# Fitting a helical minibinder to a Fido domain protein

How does a small protein cover a surface where hydrophobic and charged side chains lie side by side? Burying leucine and valine is favorable, but burying a neighboring glutamate strips away its water, a cost that polar partners must repay. That was the problem posed by this largely helical site on a Fido domain-containing protein from the Parcubacteria group.

The target sequence: METRFVTIEEALALHATVLQLTKGTLGVRDMNILLGCLERPKTILGGQEMFPTLFLKAAALTETIARNHPFTDGNKRGAHLIGRELLVLNGYELEPEIDEIEKFMLWIVTQKPPIEEIAAWLEKNSKKI

The starting binder, 63 residues long: SKRERRFKRRLAYKKLYYEIAKAFAEEARKRGNKELEEIYTARAARDARQIERITRILEEIES

Backbone model:
């Protein structure tokens, strides 16, 4: 029942792979920001997990990468795919249509919805493997 | 057509996911992490089957 989190090495490898496959510019703009993003889903406040469900953890991870821009390029693509990787490592497949992915990421960045709405979208679009 | 364009986009995405899964399985193998290698290999196999399915659908549309 313990969550398998995305490591810094996995996040870097995923981002690099995606940028190479989509002809983007490689690089980490700020390593401290990236490390903070990867720790966000693990936040404990007052002895309680701030993000107690898998989908809340994935929402937190996706949101923080998309909005804090740890990479030189591909922060929205990286945020989506790194957040998806957390779900896959914990037994869920996230496969919305491409147009819905683009709308979702833009919605996160421009309208800044509550984390619960982000998590609900992820859960609705995920299937147990 | 709309249907054809939708499946072409899905195919492109499945190919991307397939390549990511393959790359991660290889990296896990190099590091000796058998558990992760098996996870990523299984995902690559599922992606490959979905690619094959979508390809057949597109072939039928182009008949």
């Amino acid at each position: 029942m313990e969550t398998r989190f995305v490591t810094i090495e996995e996040a870097l490898a995923l981002h690099a792979t995606v940028l190479q496959l989509t002809k983007g510019t490689l690089g980490v703009r700020d390593m401290n920001i990236l490390l903070g993003c990867l720790e966000r889903p693990k936040t404990i406040l007052g002895g309680q997990e701030m993000f107690p469900t898998l989908f809340l953890k994935a929402a937190a991870l996706t949101e923080t990468i998309a909005r804090n821009h740890p990479f030189t390029d591909g922060n929205k693509r990286g945020a989506h795919l790194i957040g998806r990787e957390l779900l896959v490592l914990n037994g869920y497949e996230l496969e919305p249509e491409i147009d819905e992915i683009e709308k979702f990421m833009l919605w996160i960045v421009t309208q800044k919805p509550p984390i619960e709405e982000i998590a609900a979208w992820l859960e609705k679009n995920s299937k147990k493997i | 057509s709309k249907r054809e364009r939708r499946f072409k986009r899905r195919l492109a995405y499945k190919k991307l996911y397939y390549e990511i899964a393959k790359a991660f399985a290889e990296e896990a193998r190099k590091r000796g992490n058998k558990e992760l290698e098996e996870i990523y290999t299984a995902r690559a196999a599922r992606d490959a089957r979905q690619i094959e399915r979508i390809t057949r659908i597109l072939e039928e549309i182009e008949s």

All structures and binding outcomes here were computed, not measured, with a model scoring each interface. A script made each substitution in the binder, always working from the best design so far.

## 1. Ala23 to Phe

Changing Ala23 to Phe, in the binder's first helix, was predicted to strengthen binding. The alanine had only grazed target Thr17, whereas the ring lay against target Glu10 and Ala13, probably covering surface that a methyl group could not reach. Nearby, binder Leu16 and Glu19 settled against target Thr17. The substitution was kept.

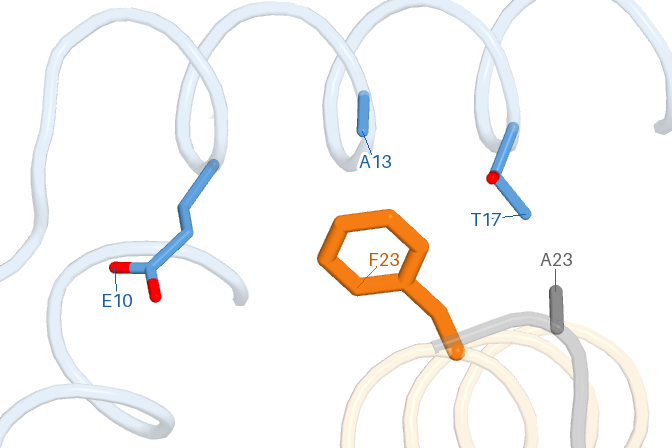
Ala23 to Phe, with the old side chain in gray, the new one in orange, and target Glu10, Ala13 and Thr17 in blue. Only one of the repeated predictions is pictured each time, with dashes for its possible hydrogen bonds; a bond that most other predictions lack is treated as absent in the text.

## 2. Gln50 to Ala

Gln50 to Ala, in the second helix, was superior by the score. Neither residue made a lasting contact with the target, and although binder Leu36 now met target Leu89, the contacts offered no clear explanation. The best design so far now carried Phe23 and Ala50.

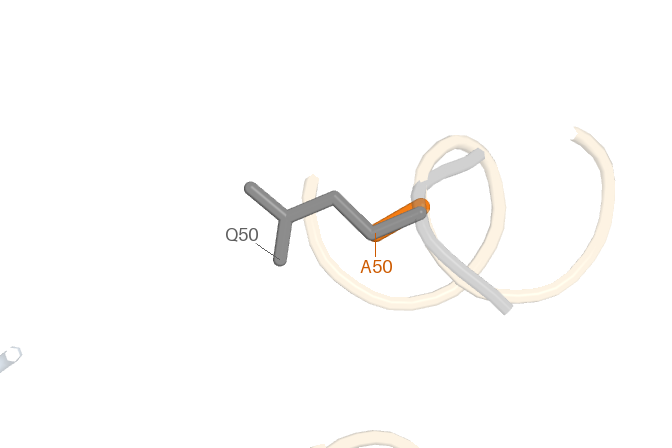
Gln50 to Ala, with no target residue near enough to be drawn.

## 3. Glu19 to Phe

With Glu19 to Phe, in the first helix, predicted affinity was much lower. The glutamate had rested against target Thr17, and the ring lay on target Leu21 instead. Pairing two hydrophobic side chains apparently did not make up for removing the glutamate.

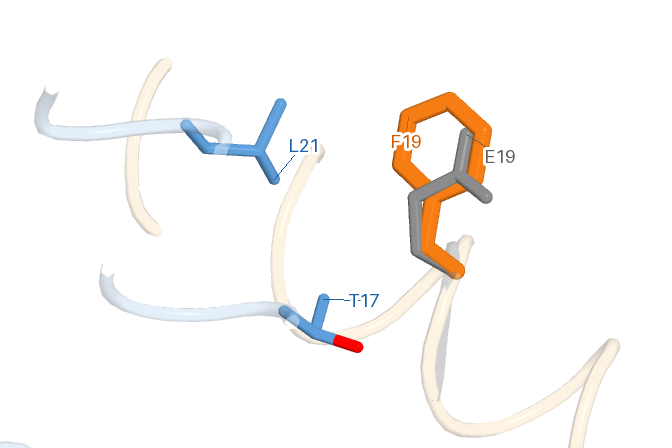
Glu19 to Phe, beside target Thr17 and Leu21.

## 4. Tyr40 to His

Tyr40 to His, in the second helix, was predicted to weaken binding greatly. Tyrosine had suited this mixed surface, hydrogen bonding to target Glu85 while covering target Val88 and Leu89. Histidine scarcely reached any of them, and was probably too short and polar for the job.

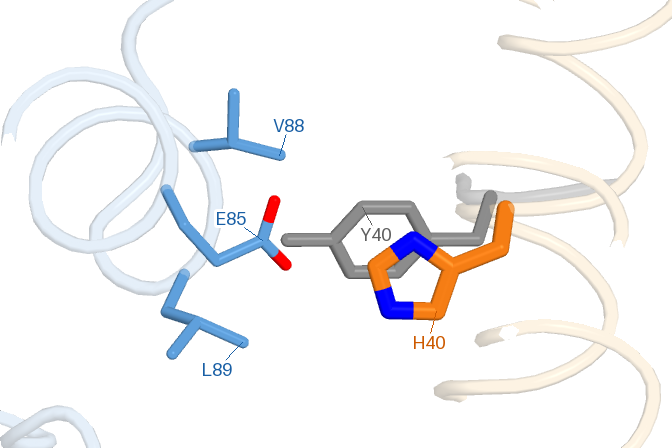
Tyr40 to His, with target Glu85, Val88 and Leu89.

## 5. Arg43 to Val

One turn along, Arg43 to Val was far inferior by the score. The arginine had leaned on target Val88 and formed salt bridges with target Glu93 and Glu95, while valine made only glancing contacts. Those bridges seemed to outweigh any repulsion between the arginine and nearby target Arg84.

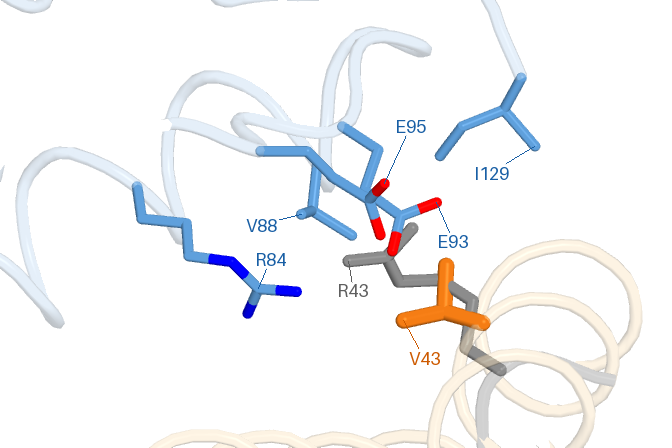
Arg43 to Val, among target Arg84, Val88, Glu93, Glu95 and Ile129.

## 6. Glu19 to Ile

Changing Glu19 to Ile gave much lower predicted affinity. Isoleucine still touched target Thr17, so the local packing explained little. Three contacts disappeared elsewhere, however: binder Tyr13 lost its hydrogen bond to target Glu102, binder Ile20 left target Glu85, and binder Phe23 left target Glu10.

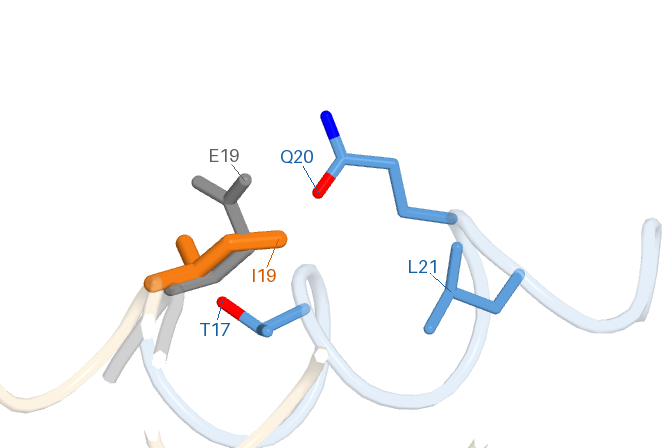
Glu19 to Ile, near target Thr17, Gln20 and Leu21.

## 7. Tyr13 to Phe

In the first helix, Tyr13 to Phe was predicted to weaken binding sharply. The ring stayed against target Ile98, but the hydrogen bond to target Glu102 was gone. Since these side chains differ by just a hydroxyl, the comparison suggested that this polar tip mattered.

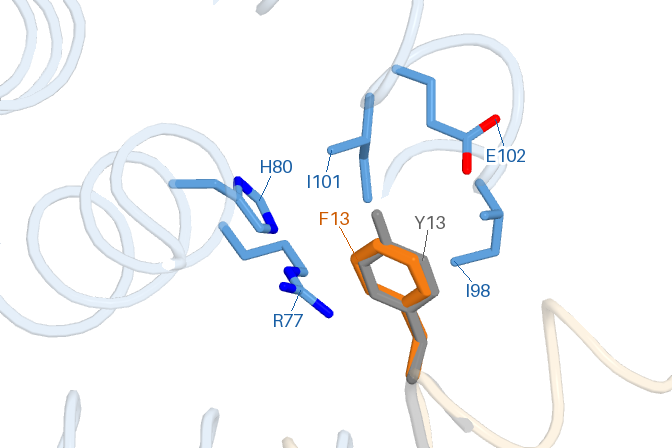
Tyr13 to Phe, with target His80, Ile98, Ile101 and Glu102.

## 8. Phe23 to Arg

The Phe23 to Arg variant was far inferior by the score. Arginine gave up the ring's contacts with target Glu10 and Ala13, lying along target Thr17 and hydrogen bonding to target Gln20. The binder also shifted on the target, so the new bond may have come at the expense of the wider fit. Phe23 stayed.

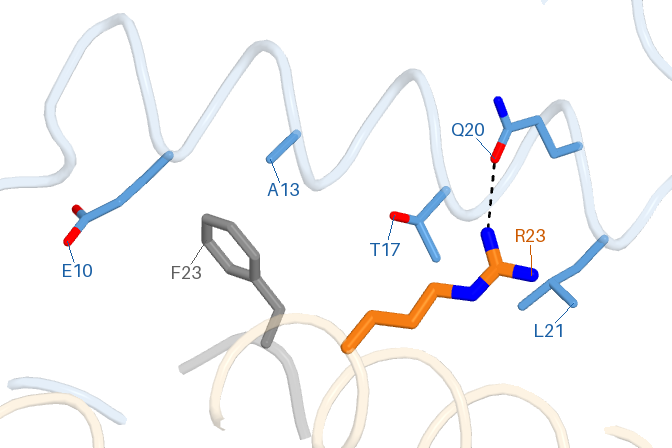
Phe23 to Arg, alongside target Glu10, Ala13, Thr17 and Gln20.

## 9. Arg46 to Tyr

After Arg46 to Tyr, in the second helix, predicted affinity was far lower. Tyrosine touched target Glu93 and hydrogen bonded to target Glu95, but arginine had formed salt bridges with both. This acidic patch appeared to favor a positive charge over a neutral donor.

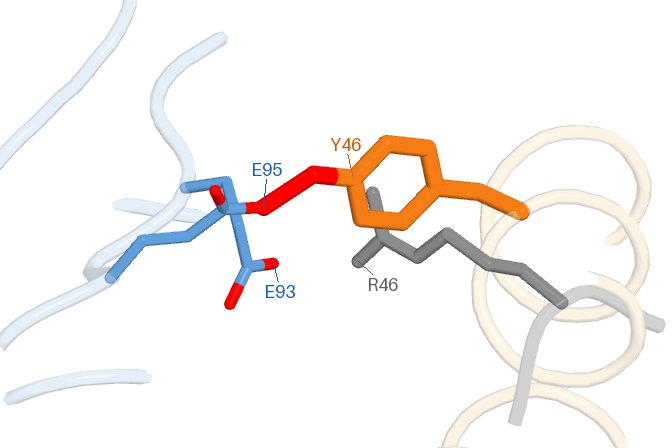
Arg46 to Tyr, with target Glu93 and Glu95.

## 10. Tyr17 to Met

Tyr17 to Met, in the first helix, was predicted to weaken binding substantially. Methionine preserved the packing against target Leu81 and Arg84 but lost the hydrogen bond to target His80. Binder Tyr13 took over that histidine and released target Glu102, leaving one tyrosine bond where there had been two.

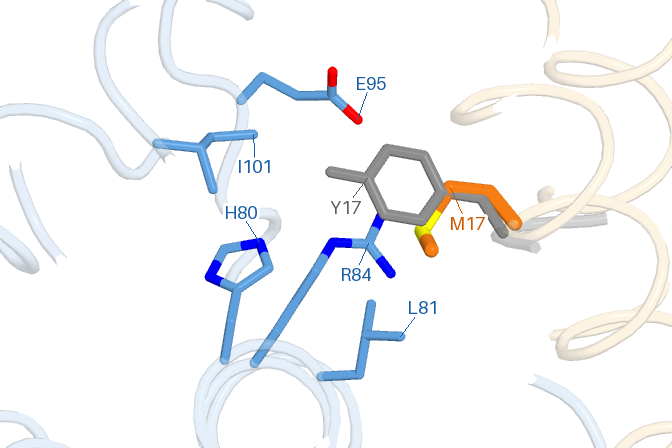
Tyr17 to Met, near target His80, Leu81 and Arg84.

## 11. Leu16 to Phe

Next door, Leu16 to Phe proved greatly inferior by the score. Leucine had nestled against target Thr17, Val18 and Leu21. The ring left Thr17 and added target Thr22, Arg77 and Leu81, while the bonds from binder Tyr13 to target Glu102 and binder Arg43 to target Glu95 broke. The extra bulk may have disturbed the surrounding fit.

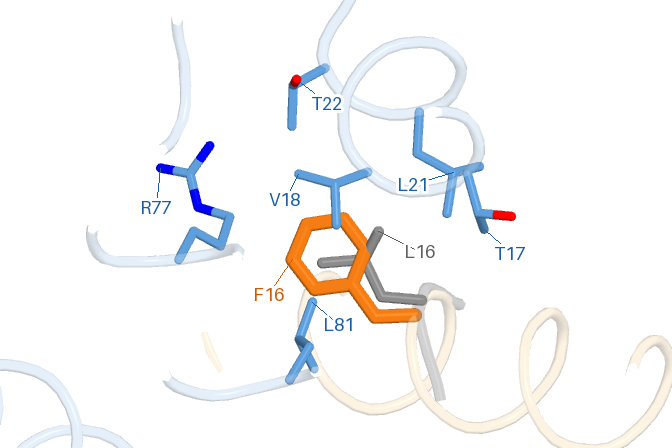
Leu16 to Phe, among target Thr17, Val18, Leu21, Thr22, Arg77 and Leu81.

## 12. Phe24 to His

Phe24 to His, in the first helix, left predicted affinity much lower. Phenylalanine had spanned target Glu10, Leu14, Glu85 and Leu89, whereas histidine engaged only Glu85. It gained a hydrogen bond there, which was presumably poor compensation for leaving both leucines.

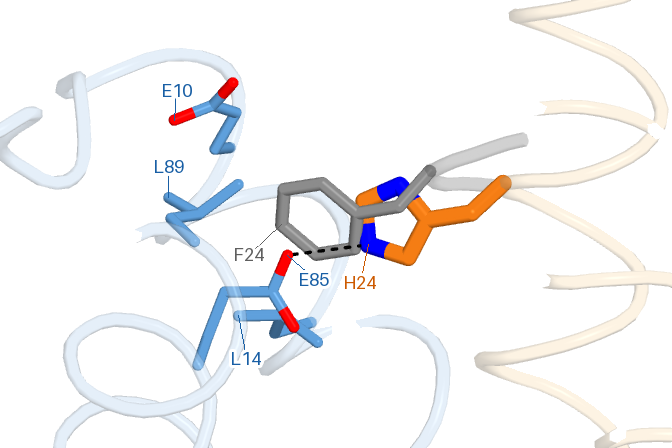
Phe24 to His, with target Glu10, Leu14, Glu85 and Leu89.

## 13. Tyr17 to Leu

The Tyr17 to Leu variant was far inferior by the score. Leucine retained target Arg84 but lost both the packing against target Leu81 and the bond to target His80. Together with the methionine variant, this suggested that hydrophobicity alone could not replace tyrosine, although neither separated the ring's role from the hydroxyl's.

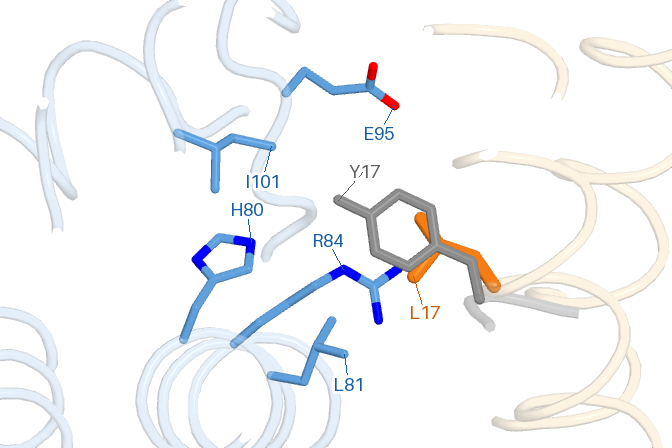
Tyr17 to Leu, beside target His80, Leu81 and Arg84.

## 14. Asn33 to Asp

With Asn33 to Asp, in the loop between the binder's helices, predicted affinity was higher. Neither side chain held a contact with the target. Binder Tyr13 gained packing against target Glu102, while binder Arg31 lost a salt bridge to target Glu10, leaving the cause unclear. Asp33 joined Phe23 and Ala50 in the best design so far.

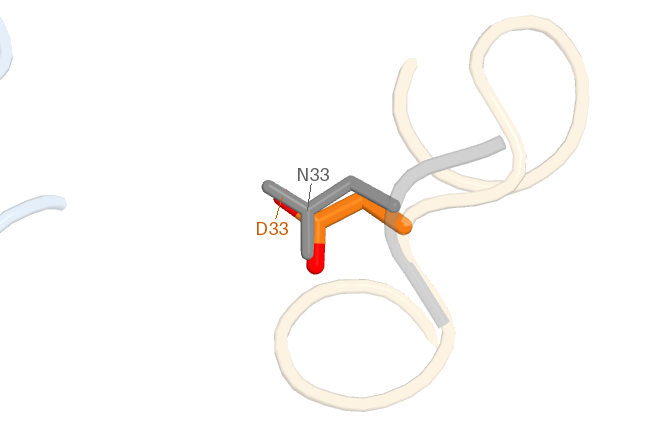
Asn33 to Asp, with no target residue within drawing range.

## 15. Tyr40 to His, with Asp33

Repeated on this updated design, Tyr40 to His was again predicted to weaken binding greatly. Histidine lost the hydrogen bond to target Glu85 and the close fit against target Val88 and Leu89. Binder Arg43 formed a salt bridge with that glutamate in both histidine variants, evidently without making up the loss.

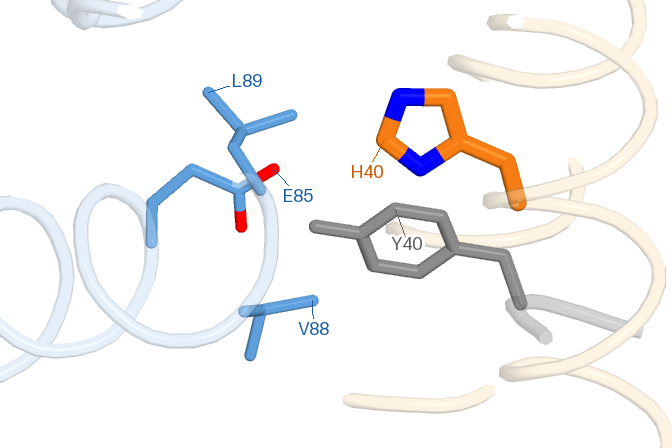
Tyr40 to His, near target Glu85, Val88 and Leu89.

## 16. Glu19 to Phe, with Asp33

Glu19 to Phe, also repeated, was inferior by the score, though less severely than before. The side chain again traded target Thr17 for Leu21, this time with no contact changes elsewhere. That pointed toward a local cost, perhaps from placing a hydrophobic group where a polar one had been.

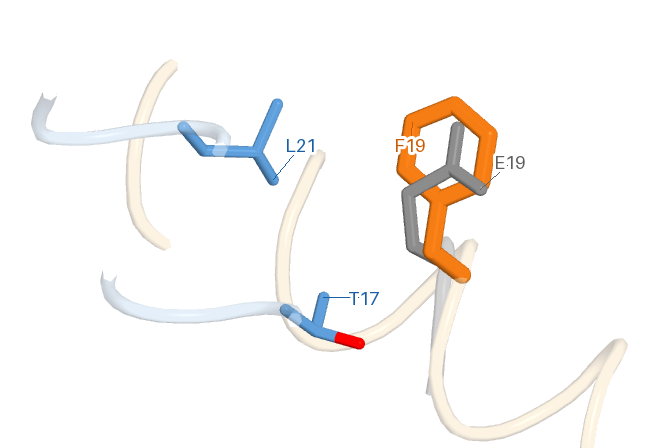
Glu19 to Phe, with target Thr17 and Leu21.

## 17. Leu36 to Glu

Changing Leu36 to Glu, in the second helix, lowered predicted affinity. Leucine had merely brushed target Leu89, and glutamate formed a salt bridge with target Arg4. The new pair may not have repaid the cost of shedding water, and binder Tyr13 also lost its packing against target Glu102. Leu36 was retained.

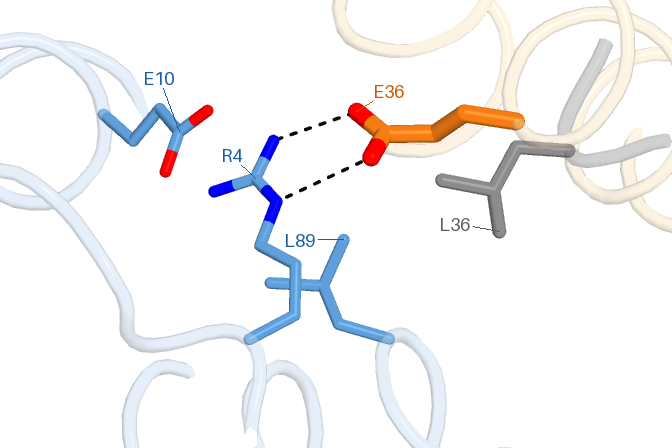
Leu36 to Glu, beside target Arg4, Glu10 and Leu89.

## What this target wanted from a binder

The best design overall came from variant 14 and combined Ala23 to Phe, Gln50 to Ala and Asn33 to Asp. Its predicted affinity was much higher than that of the starting binder, and its interface was modelled with confidence.

Its sequence: SKRERRFKRRLAYKKLYYEIAKFFAEEARKRGDKELEEIYTARAARDARAIERITRILEEIES

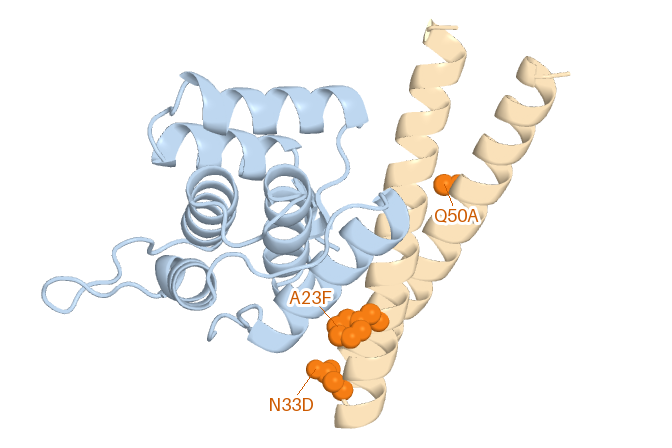
The whole final complex, with the target in pale blue, the binder in pale orange and the substituted side chains as orange spheres.

On the binder's first helix, the predictions favored phenylalanines at positions 23 and 24, covering the target around Glu10, Ala13, Leu14 and Leu89, and leucine over a bulkier ring at 16. Where hydrophobic and polar surface met, they favored binder tyrosines at 13, 17 and 40, each combining packing with a hydrogen bond, to target Glu102, His80 and Glu85 respectively.

They also favored positive charge at binder positions 43 and 46, opposite target Glu93 and Glu95. Binder Arg9 and Arg10 supplied further salt bridges and Ile20 added packing, though none of these three was varied. Binder Asp33 and Ala50 were preferred without steady target contacts of their own.

The predictions argued against hydrophobic replacements for binder Glu19, histidine at 24 or 40, arginine at 23, glutamate at 36, and removal of the tyrosine hydrogen bonds. On this surface, a new contact was often predicted to be a poor trade when it displaced an existing one.